# Redesigning a nanobody against a YdhG-like protein

The target was a YdhG-like domain-containing protein from Lactobacillales.

Target sequence: MNTFTEFISAIEDPKHRARVEEVLTWVSETFPQLKTRIAWNQPMFTDHGTFIVGFSISKKHMAFTPEEAGISHFEDDLKAAKIDHTKGIVRMPWDQPFNYELLKQMIEFNIQDKAKIDKFWRPVKRT

Starting nanobody, numbered sequentially along the chain: EVQLVESGGGLVQAGESLRLSCAASGSLEEYAVVGWYRQPPGKQREGVAAILLSGTTNYAESVKGRFAISKANAKNTVYLQMNSLRPEDTAVYYCKVAKLFQSYWGQGTQVTVSS

In silico complex, binder last:
């Protein structure tokens, strides 16, 4: 059973559907050590049980989240490239090329930074 | 389901060029990722170049600026142009096609670069 296939099949716009398939396939091919799952109706990739990256879509964009720590680590790069983001997600408009280099860097960062984390999410830190 | 046959490998001197071809038995347009991998002697297989369904290309850092991937959909063929070859490029080169959770490998072609 391939739940990523169900997520992709539910996308009405053929161009959006093709991009989502391309991006998810690319992640699987580039990072074959990652495992796949659906959680909260979103495609996700994990490493040794910890969350690495998750994907969602909207009318205007494809989005991904590397957790807040992943966003904050790349904040200067996101601003320099004028990439739309919140504290928790990066937005990739359908009408612009997908930024694979940024996605690669965020995944690589999380694999390394979370290598010793065995919980699904990063621990919440207090200052 | 699809069969892939690589060709164009051989023995060359450092600084020379080679062009690899990978002929597919079916349409390449079905695959979201089409790429080249290599296995150097005594090392694990590593990615070299990929061309995505959108036309986007990716390269390993060690080959950027020297190698170029291209695809001729009408001929069901993917190419790897390898320029400025170095002894470190010596490996068996494989082509691969992938869509979500399904992929096929070629049998490989040897490239040997002597100094």
């Amino acid at each position: 059973m391939n739940t990523f296939t169900e997520f992709i099949s539910a996308i009405e716009d053929p161009k959006h559907r093709a991009r989502v398939e391309e991006v998810l396939t690319w992640v699987s091919e580039t990072f074959p050590q990652l495992k796949t799952r659906i959680a909260w109706n979103q495609p996700m990739f994990t490493d040794h049980g910890t969350f690495i990256v998750g994907f969602s879509i909207s009318k205007k964009h494809m989005a991904f989240t590397p957790e807040e720590a992943g966003i904050s680590h790349f904040e200067d790069d996101l601003k320099a490239a004028k990439i739309d983001h919140t504290k928790g997600i990066v937005r990739m408009p359908w009408d612009q090329p997908f930024n694979y280099e940024l996605l690669k860097q965020m995944i690589e960062f999380n694999i390394q930074d979370k290598a010793k984390i065995d919980k699904f999410w990063r621990p919440v830190k207090r200052t | 389901e699809v069969q892939l046959v690589e060709s164009g490998g051989g023995l060359v001197q450092a600084g020379e060029s080679l062009r690899l071809s990978c002929a597919a038995s079916g349409s390449l347009e079905e695959y979201a990722v089409v790429g080249w991998y290599r296995q150097p002697p005594g090392k694990q297989r590593e990615g070299v170049a990929a061309i995505l369904l959108s036309g986007t290309t990716n390269y390993a850092e060690s080959v950027k600026g020297r190698f170029a991937i291209s695809k001729a959909n009408a001929k069901n063929t993917v190419y790897l142009q390898m320029n400025s070859l170095r002894p470190e490029d010596t490996a068996v080169y494989y082509c691969k096609v992938a869509k979500l959770f399904q992929s096929y490998w070629g049998q490989g072609t040897q490239v040997t670069v002597s100094s």

All structures and binding effects described here were computed, and confirming them would take experiments.

## The CDR2 and CDR3 surfaces

The first round put tyrosine in place of the nanobody's Leu52, Ser54 and Leu100, and asparagine in place of Leu53. In CDR2, Leu52 had rested against the target's Glu22, Trp26 and Tyr100, while Leu53 and Ser54 hydrogen-bonded to Glu22. In CDR3, Leu100 had contacted the target's Phe4, Leu24 and Thr25. The modelled interface deteriorated sharply, and no reliable binding mode emerged. The tyrosines may have been too bulky.

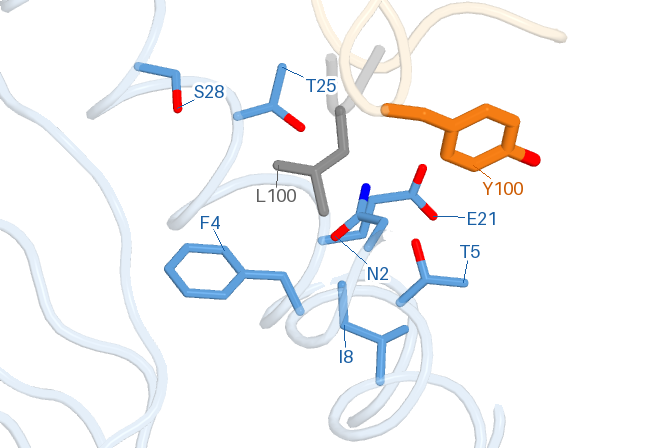
Tyrosine in place of Leu100, overlaid on the earlier pose near Phe4 and Thr25, with the old side chain gray, the new one orange and target residues blue. Here and below, any dashes link polar atoms that lie close in one sampled model; a bond that most other predictions lack is treated as absent in the text.

Next came phenylalanine in place of CDR3's Lys99, which had only grazed the target's Glu21 and Thr25. Predicted affinity was lower. The nanobody docked differently, with its new ring against the target's Ala39, Trp40, Met44 and Trp121 and a backbone hydrogen bond to Gln42. That greasy patch may have drawn it into a poorer arrangement.

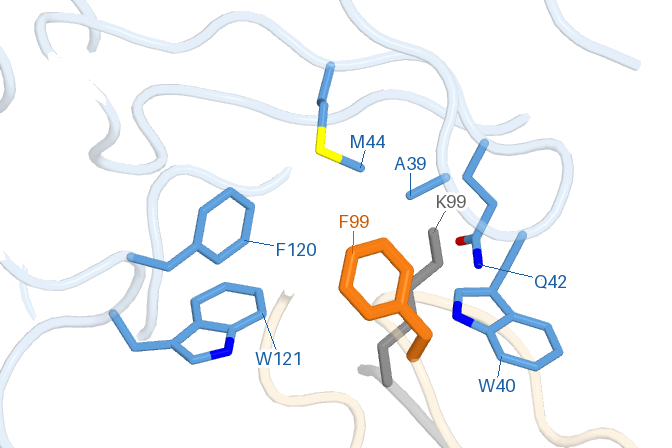
Phenylalanine in place of Lys99 beside target Trp40, Met44 and Trp121, with the old binder overlaid on the new pose.

## The helix from Glu21 to Glu29

Round three tried proline in place of CDR1's Val33, which had lain against the target's Thr25, Trp26 and Glu29. Predicted affinity was much lower, and the nanobody could not be placed with confidence. Proline lacks a backbone NH and may have distorted the start of the strand here.

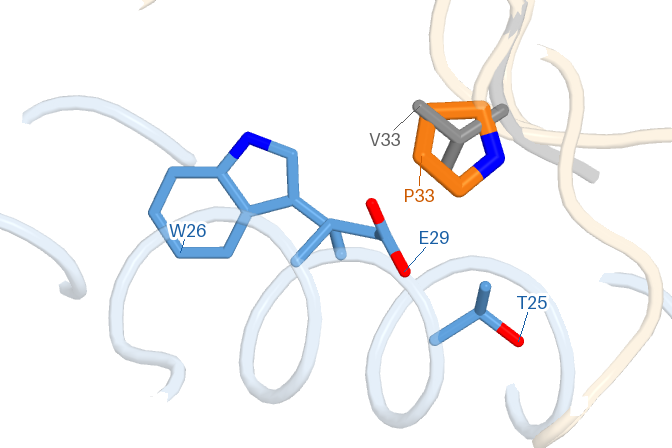
Proline in place of Val33, overlaid on the earlier pose by target Thr25, Trp26 and Glu29.

Lys96 of CDR3 had formed a salt bridge with the target's Glu29. With asparagine in place of this lysine, the modelled interface deteriorated severely and the docking became uncertain. Short and neutral, asparagine presumably could not satisfy the carboxylate.

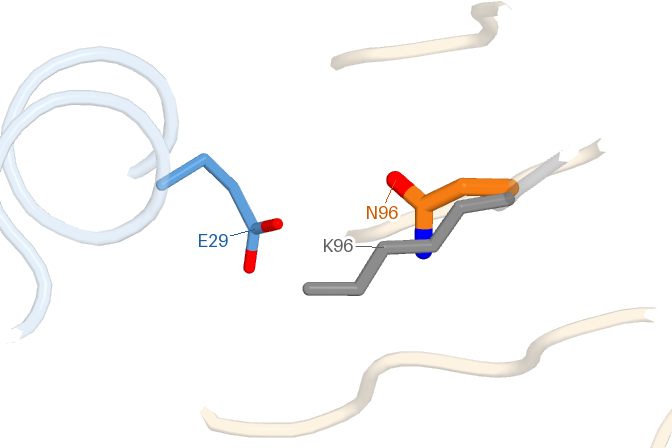
Asparagine in place of Lys96, with target Glu29.

Round five put proline in place of CDR1's Ala32, which had touched the target's Thr25. The modelled interface improved, making this the best design so far. Pro32 reached the target's Glu21 and Glu22 as well, while the nanobody's Leu100 traded its backbone hydrogen bond to Thr25 for packing. The compact ring probably added contact and may have steadied the loop.

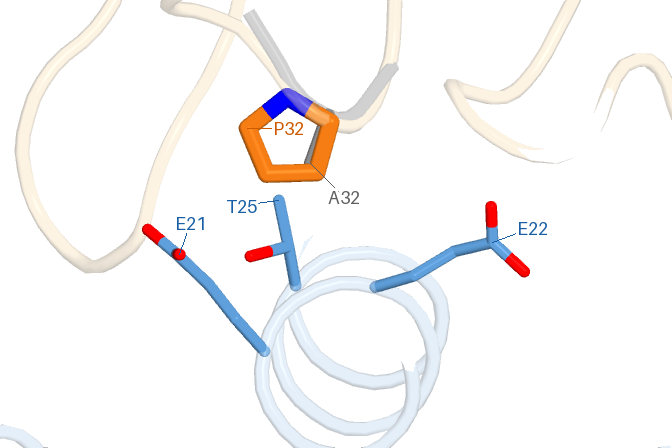
Proline in place of Ala32, with target Glu21, Glu22 and Thr25.

## Around Trp26 and Phe4

Round six combined alanine in place of Val33, lysine in place of Leu52, serine in place of Leu100 and threonine in place of Phe101. The first pair had covered the target's Trp26, and the second its Phe4. Predicted affinity was far lower, with no dependable pose. Stripping so much nonpolar surface was the likely cause.

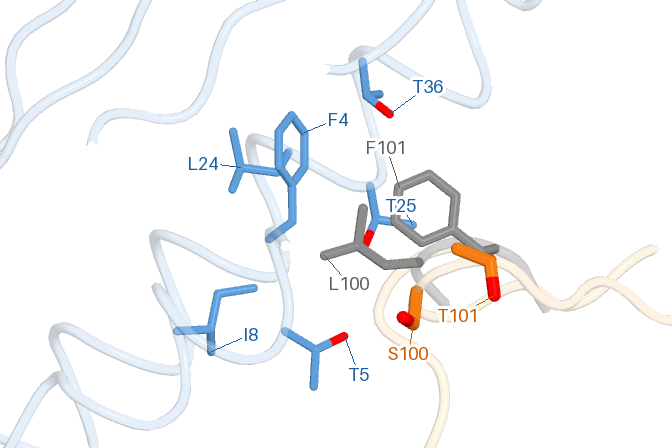
Serine in place of Leu100 and threonine in place of Phe101, overlaid on the earlier pose near target Phe4, Leu24 and Thr36.

Round seven brought alanine in place of Pro32, lysine in place of Leu52, tryptophan in place of Leu53 and tyrosine in place of Phe101. The first three had all contacted the target's Glu22, and Phe101 its Phe4. The modelled interface deteriorated greatly, leaving no convincing complex. Giving up the proline and setting a charge beside the target's Trp26 may both have contributed.

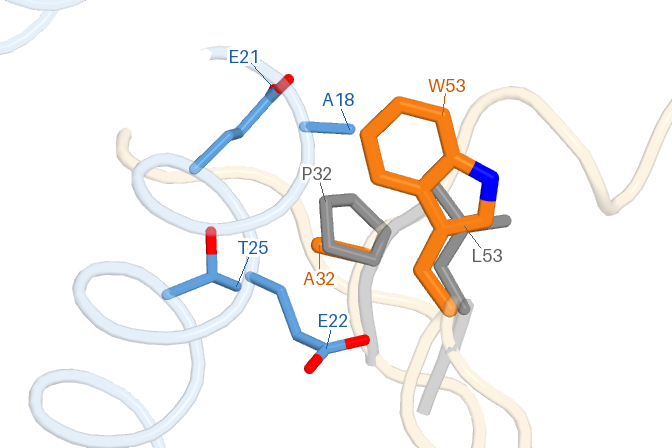
Tryptophan in place of Leu53 and alanine in place of Pro32, overlaid on the earlier pose near target Glu21, Glu22 and Thr25.

Round eight used threonine in place of Val33, asparagine in place of Leu53, serine in place of Asn58 and leucine in place of Phe101. On the target, Val33 had spanned Thr25, Trp26 and Glu29, Leu53 had bonded to Glu22, Asn58 had brushed Trp26, and Phe101 had met Phe4. Predicted affinity was essentially unchanged, so the Pro32 design stayed. Thr33 retained only Glu29, Asn53 kept the backbone bond, and Ser58 and Leu101 touched little. The nanobody's Leu100 moved to the target's Ile8 and Glu21, and Lys99 also met Glu21, perhaps offsetting the losses.

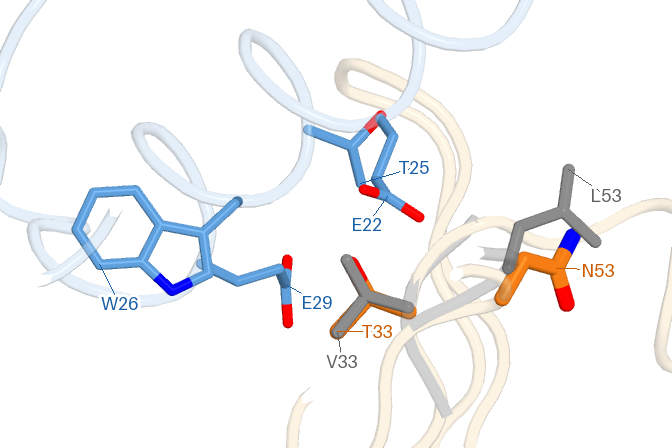
Threonine in place of Val33 and asparagine in place of Leu53, with target Glu22, Trp26 and Glu29.

## Glu22 and its neighbours

Round nine placed phenylalanine in place of Pro32, glutamate in place of Leu53, and glutamine in place of both Asn58 and Lys96. The first two had contacted the target's Glu22, Asn58 had skimmed Trp26, and Lys96 had paired with Glu29. The modelled interface deteriorated drastically, and no trustworthy pose remained. Adding an acid and removing a base plausibly suited this glutamate-rich helix poorly.

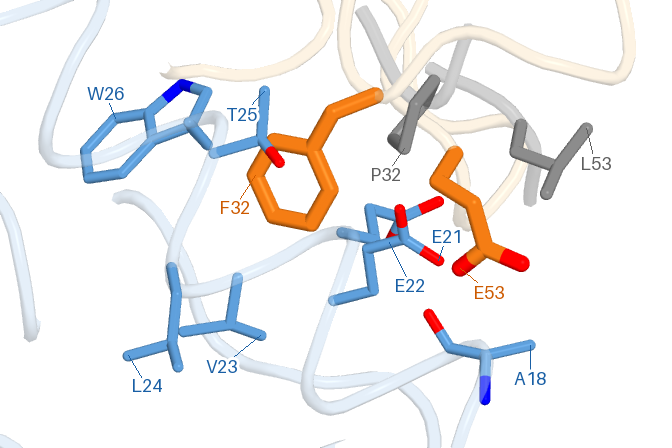
Phenylalanine in place of Pro32 and glutamate in place of Leu53, overlaid on the earlier pose along target Glu21, Glu22 and Thr25.

The nanobody's Ser54 had hydrogen-bonded to the target's Glu22 through both backbone and side chain. Glycine in place of this serine gave much lower predicted affinity. The backbone bond survived, and the nanobody's Leu100 returned to hydrogen-bonding with the target's Thr25. Losing the hydroxyl, and perhaps loosening the loop, probably explained the drop.

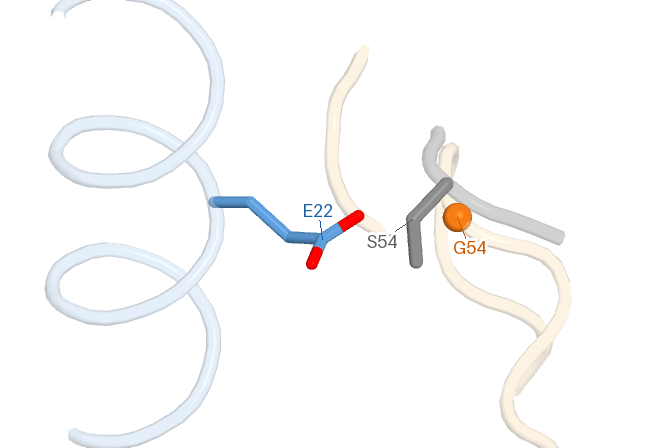
Glycine in place of Ser54, with target Glu22.

Round eleven tested leucine in place of Pro32, threonine in place of Val33, and asparagine in place of both Leu52 and Phe101. Together the old residues had covered the target's helix from Glu21 to Glu29, plus Phe4 and Tyr100. Predicted affinity was far lower, without a credible docking. Thr33 had been tolerated in round eight, so suspicion fell mainly on the other changes.

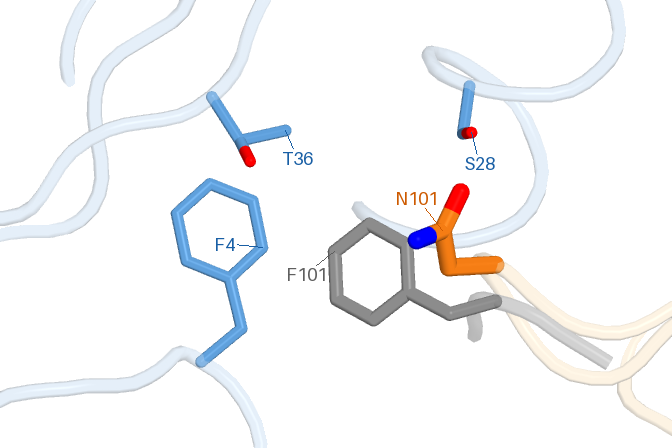
Asparagine in place of Phe101, overlaid on the earlier pose near target Phe4, Ser28 and Thr36.

## The edges of the helix

Round twelve tried glutamine in place of CDR2's Asn58, by then only faintly in contact with the target's Trp26. Predicted affinity was higher, and this became the best design so far. Gln58 both hydrogen-bonded to Trp26 and lay against it, probably because the extra methylene brought its amide within easy reach.

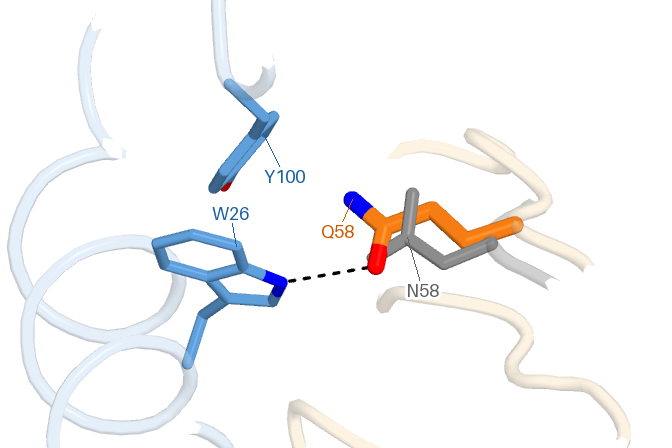
Glutamine in place of Asn58, with target Trp26 and Tyr100.

Round thirteen returned to phenylalanine in place of Lys99, which had just skirted the target's Thr25. The modelled interface deteriorated markedly. Phe99 settled against the target's Glu21, while the nanobody's Leu100 swung from Phe4 to Ile8 and exchanged packing on Thr25 for a backbone bond. These contacts did not readily explain so large a loss.

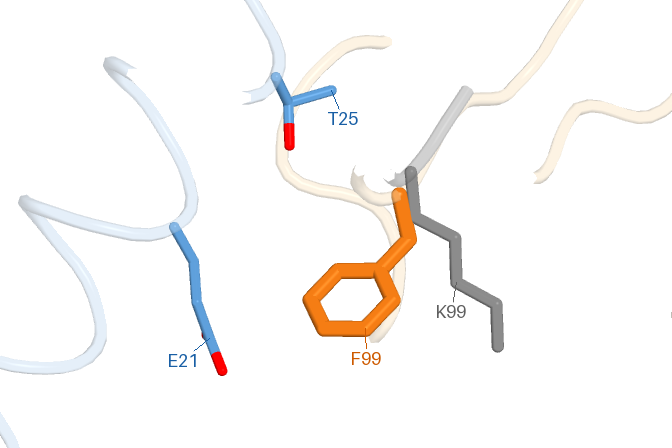
Phenylalanine in place of Lys99, with target Glu21 and Thr25.

Round fourteen introduced threonine in place of Leu52, valine in place of both Leu53 and Ser54, and tyrosine in place of Phe101. The CDR2 residues had gripped the target's Glu22, with Leu52 also on Trp26 and Tyr100, while Phe101 had touched Phe4 and Thr36. Predicted affinity was much lower, and the pose was unresolved. Loss of the Ser54 hydroxyl was one likely contributor, as in round ten.

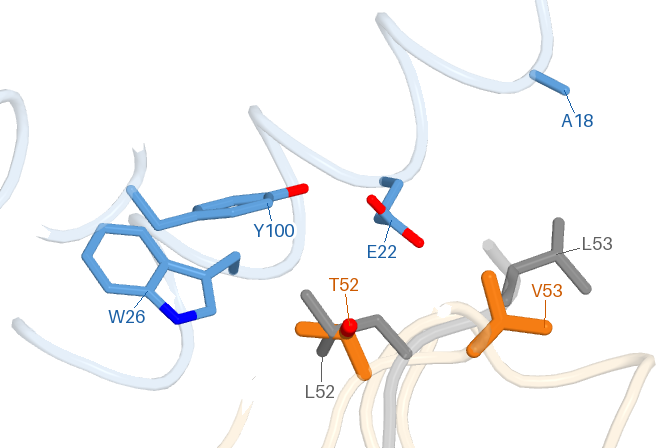
Threonine in place of Leu52 and valine in place of Leu53, overlaid on the earlier pose by target Glu22, Trp26 and Tyr100.

Round fifteen joined alanine in place of Glu30, serine in place of Leu53, isoleucine in place of Thr57 and phenylalanine in place of Lys99. Glu30 and Thr57 had made no lasting contact, Leu53 had bonded to the target's Glu22 through its backbone, and Lys99 had grazed Thr25. The modelled interface improved, and all four changes were carried forward.

Ser53 added a side-chain hydrogen bond to the target's Glu22, and framework Tyr37 bonded to its Glu29, though Pro32 lost Thr25. Ala30 and Ile57 stayed clear of the target. Phe99 and Leu100 sat much as in round thirteen, suggesting that the accompanying changes made the difference, possibly through the new hydroxyl or the removal of an acid.

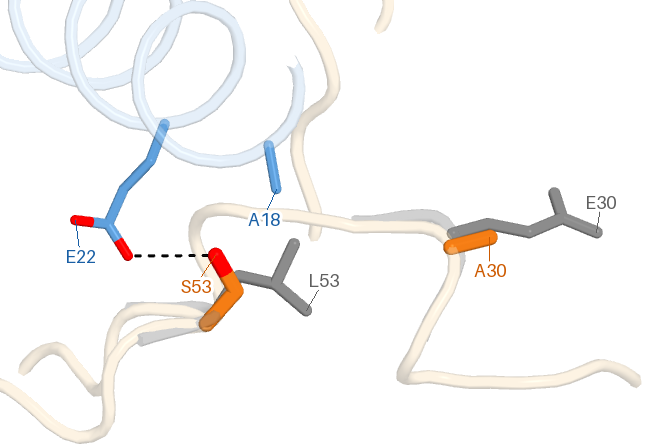
Serine in place of Leu53 and alanine in place of Glu30, with target Ala18 and Glu22.

Round sixteen put methionine in place of Pro32, which had rested on the target's Glu21 and Glu22. Predicted affinity was far lower. Met32 also reached the target's Thr25, but the pose shifted, suggesting that proline's compact rigidity mattered more than extra contact.

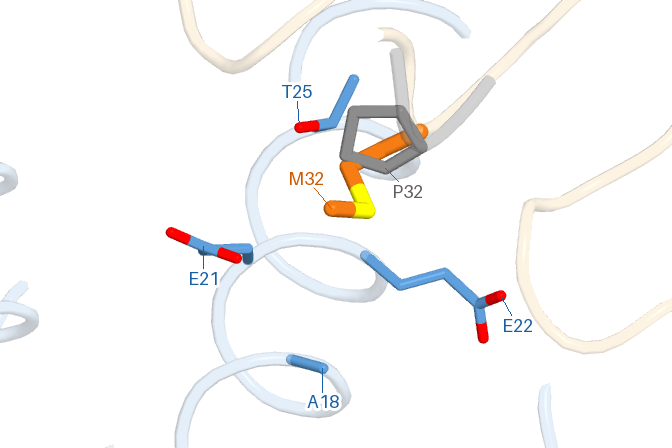
Methionine in place of Pro32, with target Glu21, Glu22 and Thr25.

## What this target wants

The round-fifteen design was the best overall, with a confidently modelled interface and far higher predicted affinity than the start.

Its sequence: EVQLVESGGGLVQAGESLRLSCAASGSLEAYPVVGWYRQPPGKQREGVAAILSSGTIQYAESVKGRFAISKANAKNTVYLQMNSLRPEDTAVYYCKVAFLFQSYWGQGTQVTVSS

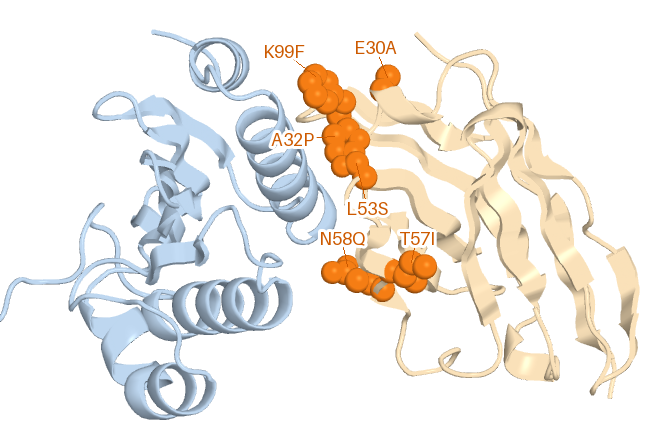
The whole final complex, target pale blue and nanobody pale orange, with side chains that differ from the start as orange spheres.

The predictions favored a binder that meets the target's acidic helix with hydrogen-bond donors and positive charge: Ser53 and Ser54 for its Glu22, and Lys96 with Tyr37 for its Glu29. Around the target's Trp26, they favored the binder's nonpolar Val33 and Leu52 alongside the long amide of Gln58. A rigid Pro32 suited the surface by the target's Glu21 and Glu22, while the binder's hydrophobic Leu100 and Phe101 covered the target's Ile8 and Phe4.

The predictions argued against removing the binder's Lys96 charge or Ser54 hydroxyl, and against proline at position 33 or a long side chain at 32. Every variant that replaced Leu52 fared badly, though always alongside other changes. Phenylalanine at position 99 was favored only in combination, never alone.